# Mutating a minibinder against a bacterial DUF2958 domain-containing protein

The starting design is a helical minibinder of 94 residues that rests its third and fourth helices against a bacterial DUF2958 domain-containing protein.

Target sequence: MKLLTEDLKKSLPSLDEMRDDPDPMVHAKFFTPDAHWTWYIVAFDGKDIFHGFVDGDFPEAGDFALSELESIRGPLGLKVERDKYFVPKPLSKIRSEVYRNRGWKR

Starting binder: GLLEKFLEILEIVKNAELETDKQREEFHNRVTGILKENEGDIKKDKDIPGQQLAKAAKMLAEAGASPDTRSAYEIVKDKMEEVLKEYKKYLASQ

A model of the two together, with the target as the first chain:
Amino acid sequence: MKLLTEDLKKSLPSLDEMRDDPDPMVHAKFFTPDAHWTWYIVAFDGKDIFHGFVDGDFPEAGDFALSELESIRGPLGLKVERDKYFVPKPLSKIRSEVYRNRGWKR
Amino acid sequence: GLLEKFLEILEIVKNAELETDKQREEFHNRVTGILKENEGDIKKDKDIPGQQLAKAAKMLAEAGASPDTRSAYEIVKDKMEEVLKEYKKYLASQ
Repeated sequence: MKLLTEDLKKSLPSLDEMRDDPDPMVHAKFFTPDAHWTWYIVAFDGKDIFHGFVDGDFPEAGDFALSELESIRGPLGLKVERDKYFVPKPLSKIRSEVYRNRGWKR
Repeated sequence: GLLEKFLEILEIVKNAELETDKQREEFHNRVTGILKENEGDIKKDKDIPGQQLAKAAKMLAEAGASPDTRSAYEIVKDKMEEVLKEYKKYLASQ
């Protein structure tokens, strides 16, 4: 599966365009089907670097490479997938969902 | 053997109704029960397809226990079907 489609590339702001946005839109969700990692995509530099929110061992904002994501293989040899059912939403909603799922519900 | 047990698990997966918490719990218990009953044979299995099937079955039990993992569930289910075909071919070549 192609992670960065042409449509997604056109929709993503640059890092400069989103820099001062207090609550930027999350445009895509990438995930490992055979592990527990999820990447929420906010911006793209036009070449290889995404900015977003990563729900891996610990949830955190950060930059990560498309090329790195494309090289990942999980325990069953499965690649990172783009969630076709994901509906874009503000990063604040994504953060709330992630923290809730990690045990803030207790 | 193990092939029959993995075919049994796949049949449970294909027929599963995972709409309620009770259905998801029952599914989880059925799949993990088969894995537990056969864990000795699974651990002894040195074949790559058998090892992959055991991993896939565990992942399906956990993914099917939660509504939030539907996309991963479908992808791992398709992978398990693929590996089962490989396992059948491998065993037939013995």

On binder helix 3, K55 lies against target L76, while M59 touches target D34, P75 and L76, all in loops. On helix 4, S71, A72 and I75 gather around F31 on a target strand. A72 and I75 also meet target P33, I75 reaches target E81, and K79 leans on target L78.

All structures here are predicted, and every binding outcome is computed from them, not measured. Each candidate is made from, and compared with, the best design so far, called the reference.

## Candidate 1: M59W+S71Y+A72W

Predicted affinity decreases sharply with M59W+S71Y+A72W. Three interface residues become large aromatics, and no reliable binding mode emerges. Crowding around target F31 and P75 is plausible, but no single mutation can be blamed.

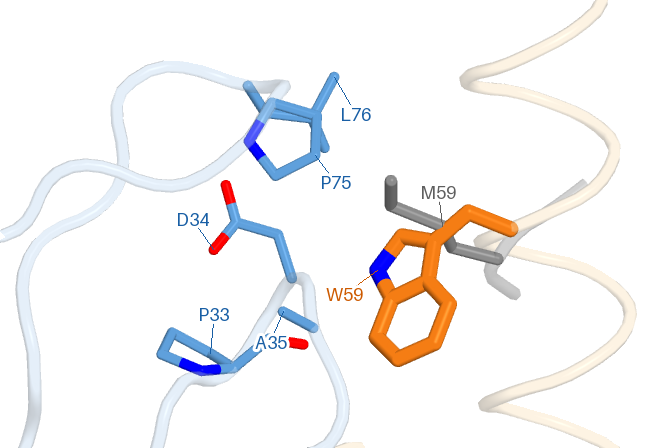
M59W overlaid on the reference pose near target P33, D34, A35, P75 and L76, with the old side chain gray, the new one orange and target residues blue. These views use one predicted model apiece and draw its polar contacts as dashes; some don't hold up in repeat predictions, and the text doesn't count them.

## Candidate 2: A56M+M59Y+D68H

A56M+M59Y+D68H is predicted to destabilize the complex greatly. In the reference, binder A56 and D68 only graze target L76 and N101, respectively, while M59 is more engaged. Stiff tyrosine may fit poorly where methionine bends, though the candidate's placement is too uncertain to tell.

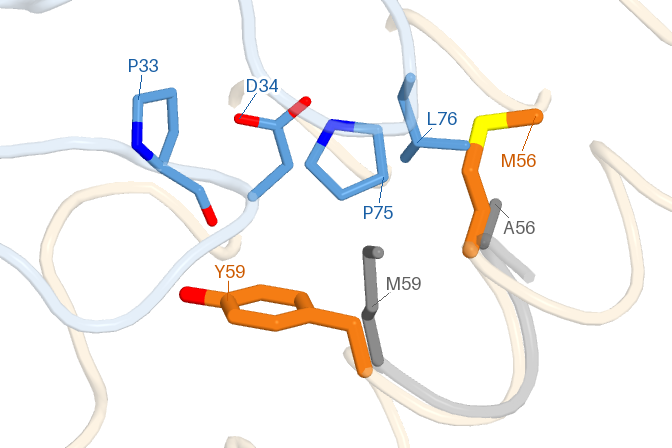
M59Y and A56M superimposed on the reference pose, beside target P33, D34, P75 and L76.

## Candidate 3: S71V+A72Y+I75M

A large predicted loss follows S71V+A72Y+I75M. The binder's cluster around target F31 is rebuilt all at once and no longer docks convincingly. Tyrosine may need more room than alanine leaves.

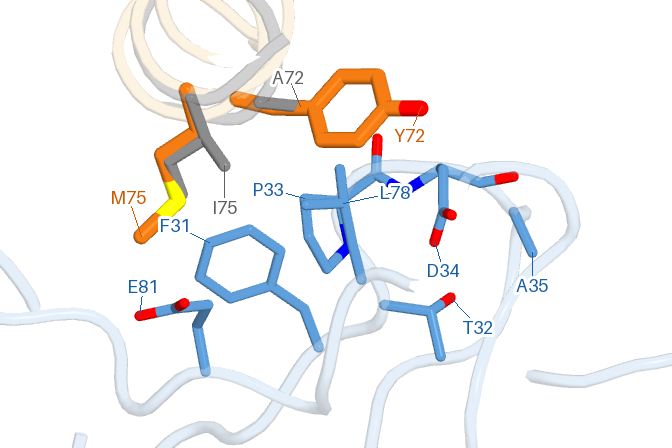
I75M and A72Y laid onto the reference pose, with target residues including F31, P33, L78 and E81.

## Candidate 4: A56Y

A56Y alone is computed to be strongly unfavorable. The original helix 3 alanine just brushes target L76, and the mutant has no dependable pose. A light contact evidently need not mean there is space for a ring.

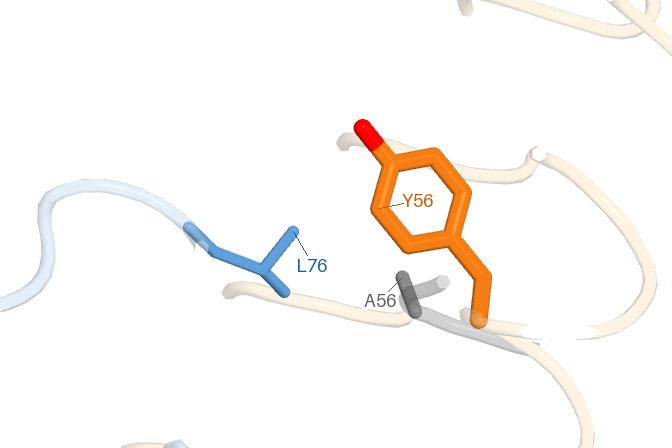
A56Y beside target L76.

## Candidate 5: A56L+D68E

The modelled interface deteriorates badly with A56L+D68E. Both side chains grow, one near target L76 and one near target N101, and the binder cannot be placed reliably. Bulk at binder position 56 is again a suspect, although D68E may contribute.

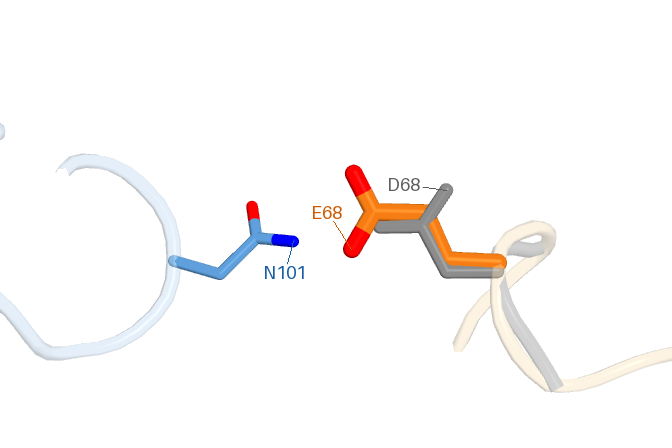
D68E overlaid on the reference pose near target N101.

## Candidate 6: S71H

Predicted affinity increases greatly with S71H. Serine touched only target F31. Histidine keeps that contact, extends to target M1, D83, K84 and Y85, and hydrogen-bonds to the K84 backbone. Its polar ring probably suits a site that combines aromatic side chains with accessible backbone.

Elsewhere, the backbone of binder D68 gains a hydrogen bond to target K29, and binder E74 forms a salt bridge with target K84. Binder V76 picks up target P33 as binder A72 releases it. This candidate becomes the reference.

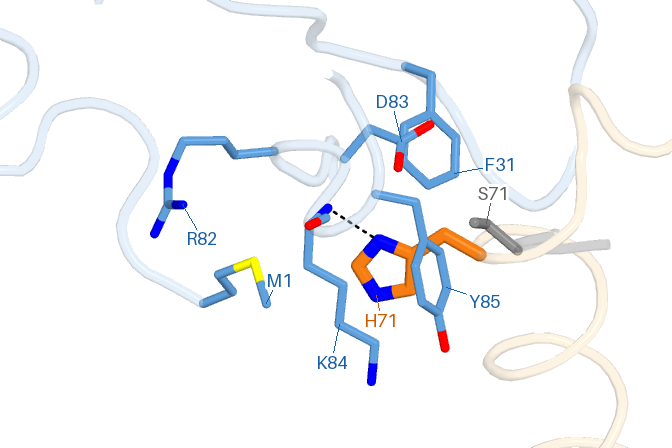
S71H among target M1, F31, R82, D83, K84 and Y85.

## Candidate 7: K55M+T69K

K55M+T69K brings a predicted gain, and both mutations are carried forward. Binder position 55 still contacts target L76, where uncharged methionine may suit the leucine better than lysine does. Loop position 69 has no lasting target contact before or after, and binder M59 loses target P75. The two contributions cannot be separated.

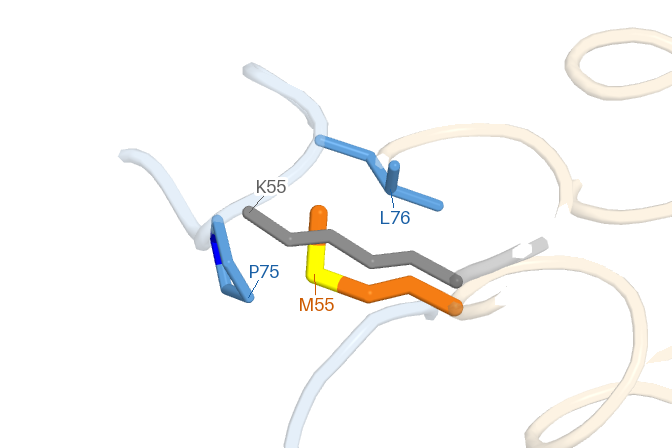
K55M next to target P75 and L76.

## Candidate 8: Q52I+E74K+K79A

Q52I+E74K+K79A is predicted to destabilize the complex severely. No trustworthy pose results, but the reference shows what is at stake. Binder E74 pairs with target K84 and hydrogen-bonds to target Y85, so reversing its charge could create repulsion. Binder Q52 and K79 both touch target L76, and alanine would probably forfeit K79's reach to target L78 too.

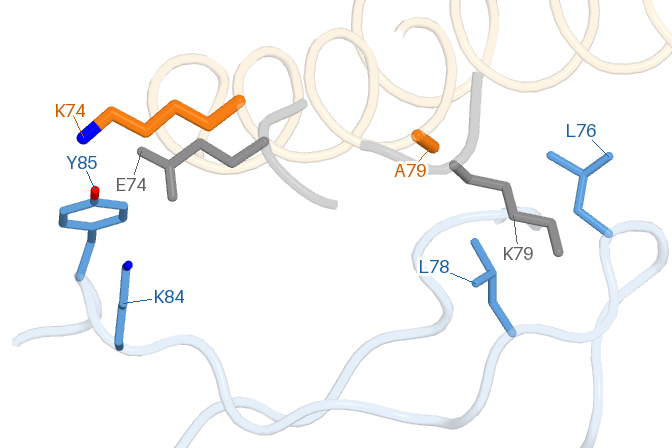
E74K and K79A laid onto the reference pose, with target L76, L78, K84 and Y85.

## Candidate 9: M59L+V76L

With M59L+V76L, predicted affinity decreases steeply. In the reference, binder M59 lies against target D34 and L76, and binder V76 against target P33. Both replacements remain hydrophobic, yet docking becomes uncertain, suggesting a problem of shape at one or both sites.

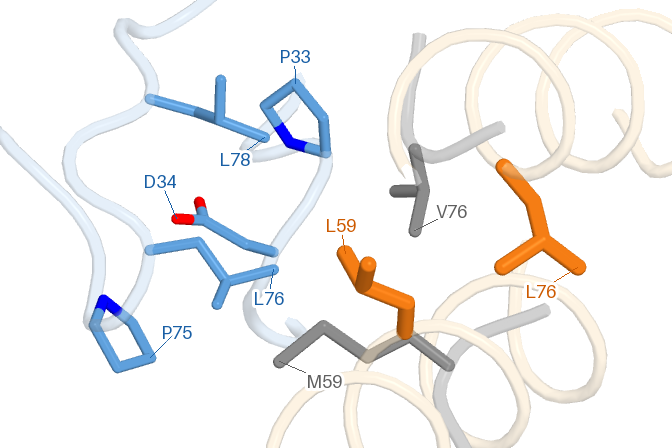
Binder M59L and V76L superimposed on the reference pose, near target P33, D34, P75, L76 and L78.

## Candidate 10: Q52V+A56L+I75T

Q52V+A56L+I75T produces a heavy predicted loss. Binder I75 spans target F31, P33, L78 and E81, a largely nonpolar patch that smaller, polar threonine would likely cover less well. With two more mutations beside target L76 and no settled pose, the cause remains open.

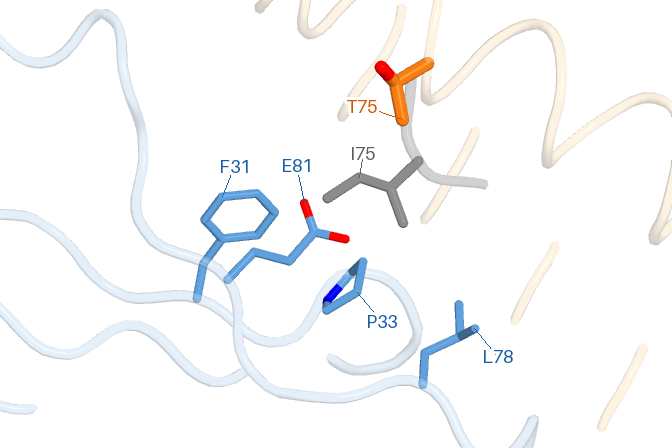
I75T with target F31, P33, L78 and E81.

## Candidate 11: M59L

On its own, M59L is computed to be highly unfavorable. The binder again lacks a reliable pose, so this mutation could account for candidate 9. Branched leucine may be unable to follow methionine's slender, flexible path between target D34 and L76.

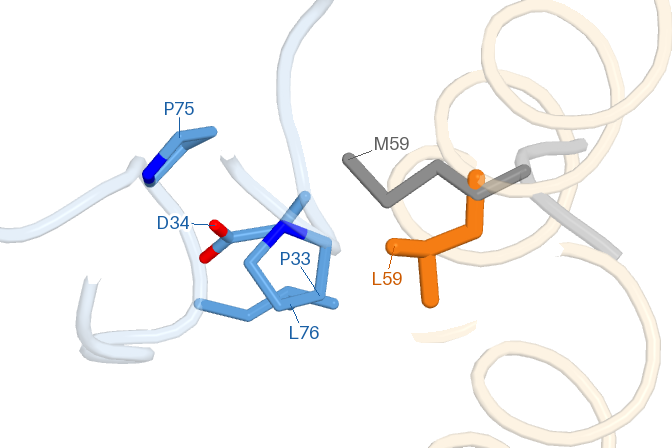
M59L overlaid on the reference pose beside target P33, D34, P75 and L76.

## Candidate 12: Q52Y

Q52Y makes the modelled interface deteriorate sharply. The helix 3 glutamine rests on target L76, whereas the tyrosine variant finds no convincing placement. A rigid ring may fit poorly against this loop.

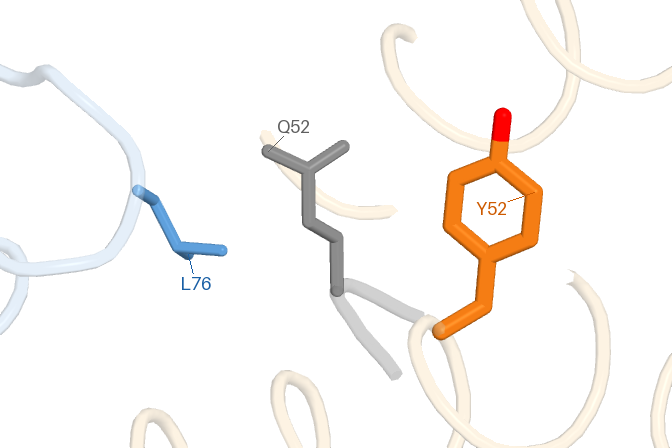
Q52Y laid onto the reference pose next to target L76.

## Candidate 13: G33E+Y73F+K85D

Predicted affinity is essentially unchanged by G33E+Y73F+K85D. These binder positions, on helices 2 and 4, make no persistent target contact in either form, which fits the neutral outcome. The mutations are not kept.

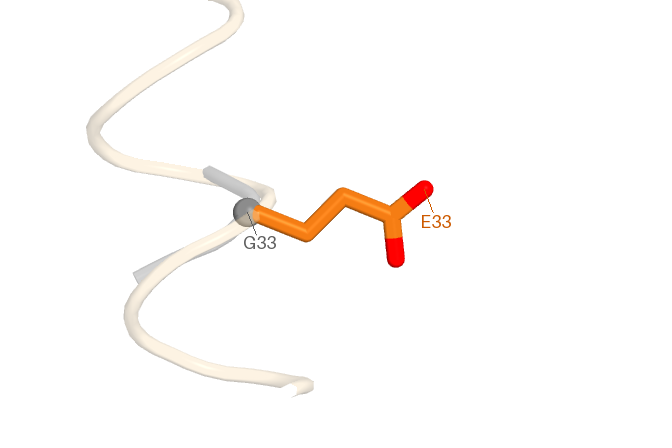
G33E, with no target residue near enough to draw.

## Candidate 14: H71D

H71D causes a large predicted loss. The reference histidine hydrogen-bonds to the backbones of target R82 and K84. Aspartate still touches target F31 and Y85, but gives up those bonds and brings a negative charge near target D83, probably repelling it.

Binder D68 also loses its bond to target K29, and binder R70 its packing against target Y85. Binder A72 trades target F31 for P33.

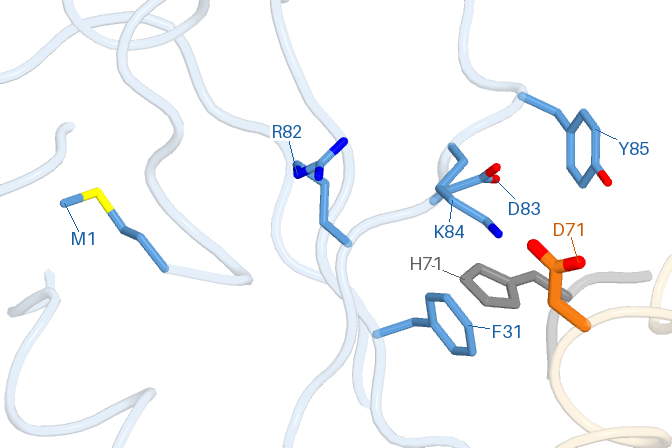
H71D among target M1, F31, R82, D83, K84 and Y85.

## Candidate 15: Q52F+H71S

Q52F+H71S is predicted to destabilize the complex strongly. The binding mode is unresolved, but both mutations are suspect. Serine returns in place of the well-connected histidine, and phenylalanine puts a ring near target L76, as Q52Y did.

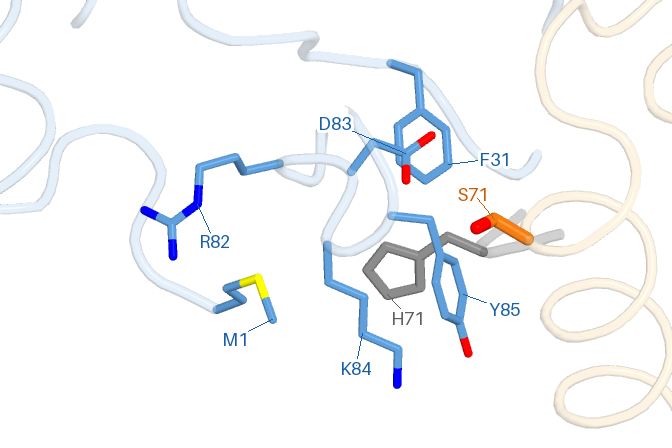
H71S superimposed on the reference pose, with target M1, F31, R82, D83, K84 and Y85.

## Candidate 16: M55F

M55F is computed to be about neutral and is not kept. Phenylalanine retains target L76 and adds target D34 and P75, while binder E62 gains a hydrogen bond to target H36. However, binder M59 loses target L76, which may offset the additions. More contacts need not raise predicted affinity.

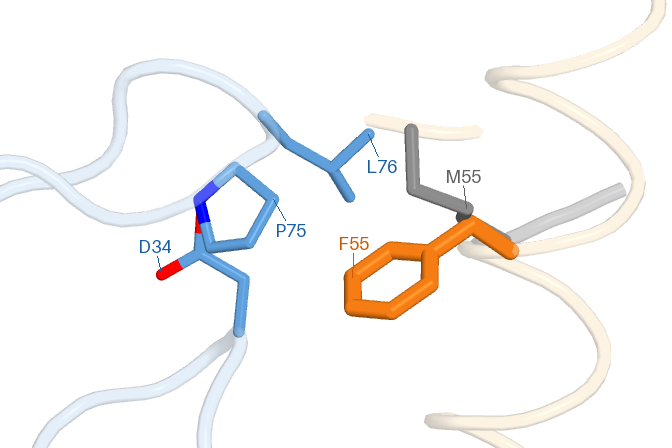
M55F beside target D34, P75 and L76.

## Candidate 17: L7K+D47S+V76L

The modelled interface improves with L7K+D47S+V76L, which becomes the reference. At binder position 76, valine touched target P33, while the longer leucine meets target D34. Binder K79 also gains a hydrogen bond to the backbone of the target's own L76. Binder positions 7 and 47 have no stable target contact before or after, making V76L the likeliest contributor, though it is not tested alone.

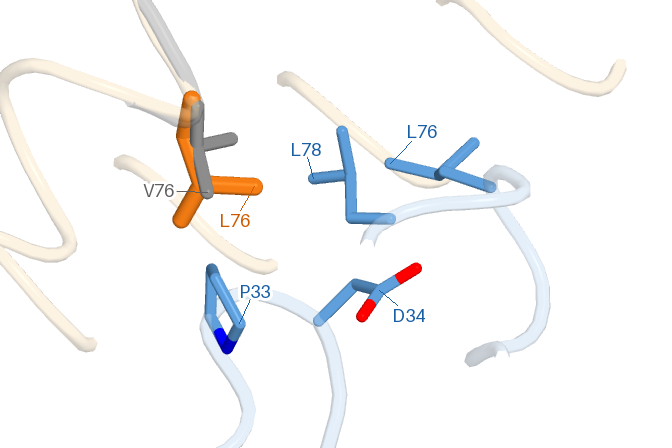
Binder V76L near target P33, D34, L76 and L78.

## Candidate 18: R70W

Predicted affinity decreases greatly with R70W. Arginine both lies against target Y85 and hydrogen-bonds to it, while tryptophan keeps only the packing. Binder H71 also loses its packing and hydrogen bond with target K84, and binder D68 its bond to target K29. The bulky ring seems to unsettle its neighbors.

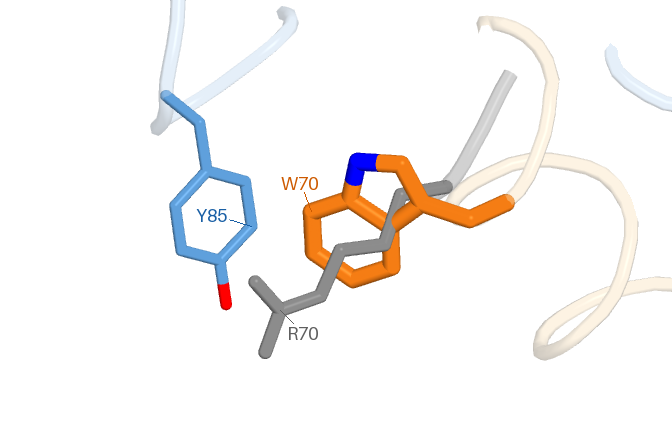
R70W next to target Y85.

## The final design: L7K+D47S+K55M+T69K+S71H+V76L

Candidate 17 is the best overall, with a confidently modelled interface and a large predicted gain over the start.

Final binder: GLLEKFKEILEIVKNAELETDKQREEFHNRVTGILKENEGDIKKDKSIPGQQLAMAAKMLAEAGASPDKRHAYEILKDKMEEVLKEYKKYLASQ

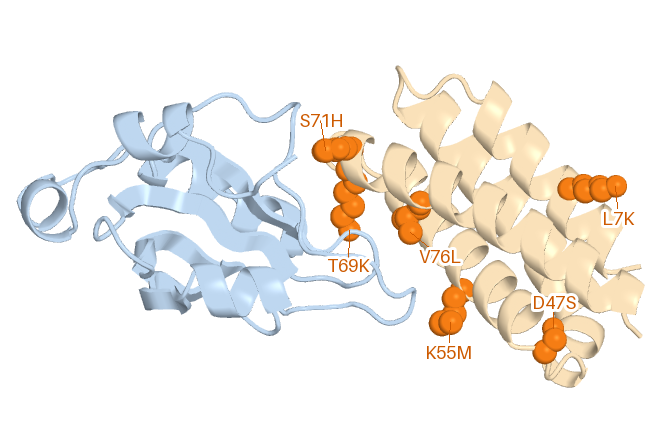
The whole final complex, with the target pale blue, the binder pale orange and side chains that differ from the start as orange spheres.

## What this target wants from a binder

The predictions favor histidine at binder position 71, where it can meet target F31 and Y85 while bonding to the nearby backbone. Around it, the models support arginine at 70 for target Y85, glutamate at 74 for target K84, and a backbone bond from D68 to target K29. Small A72 and hydrophobic I75 cover target F31, although neither is mutated alone.

Toward target D34 and L76, the predictions favor flexible binder side chains: Q52, M59 and probably M55, where phenylalanine is also tolerated. Binder L76 adds contact with target D34, and the long K79 reaches target L76 and L78.

The computed results argue against aspartate or serine at binder position 71, tryptophan at 70, aromatic rings at 52, added bulk at 56, and even the seemingly mild change to leucine at 59.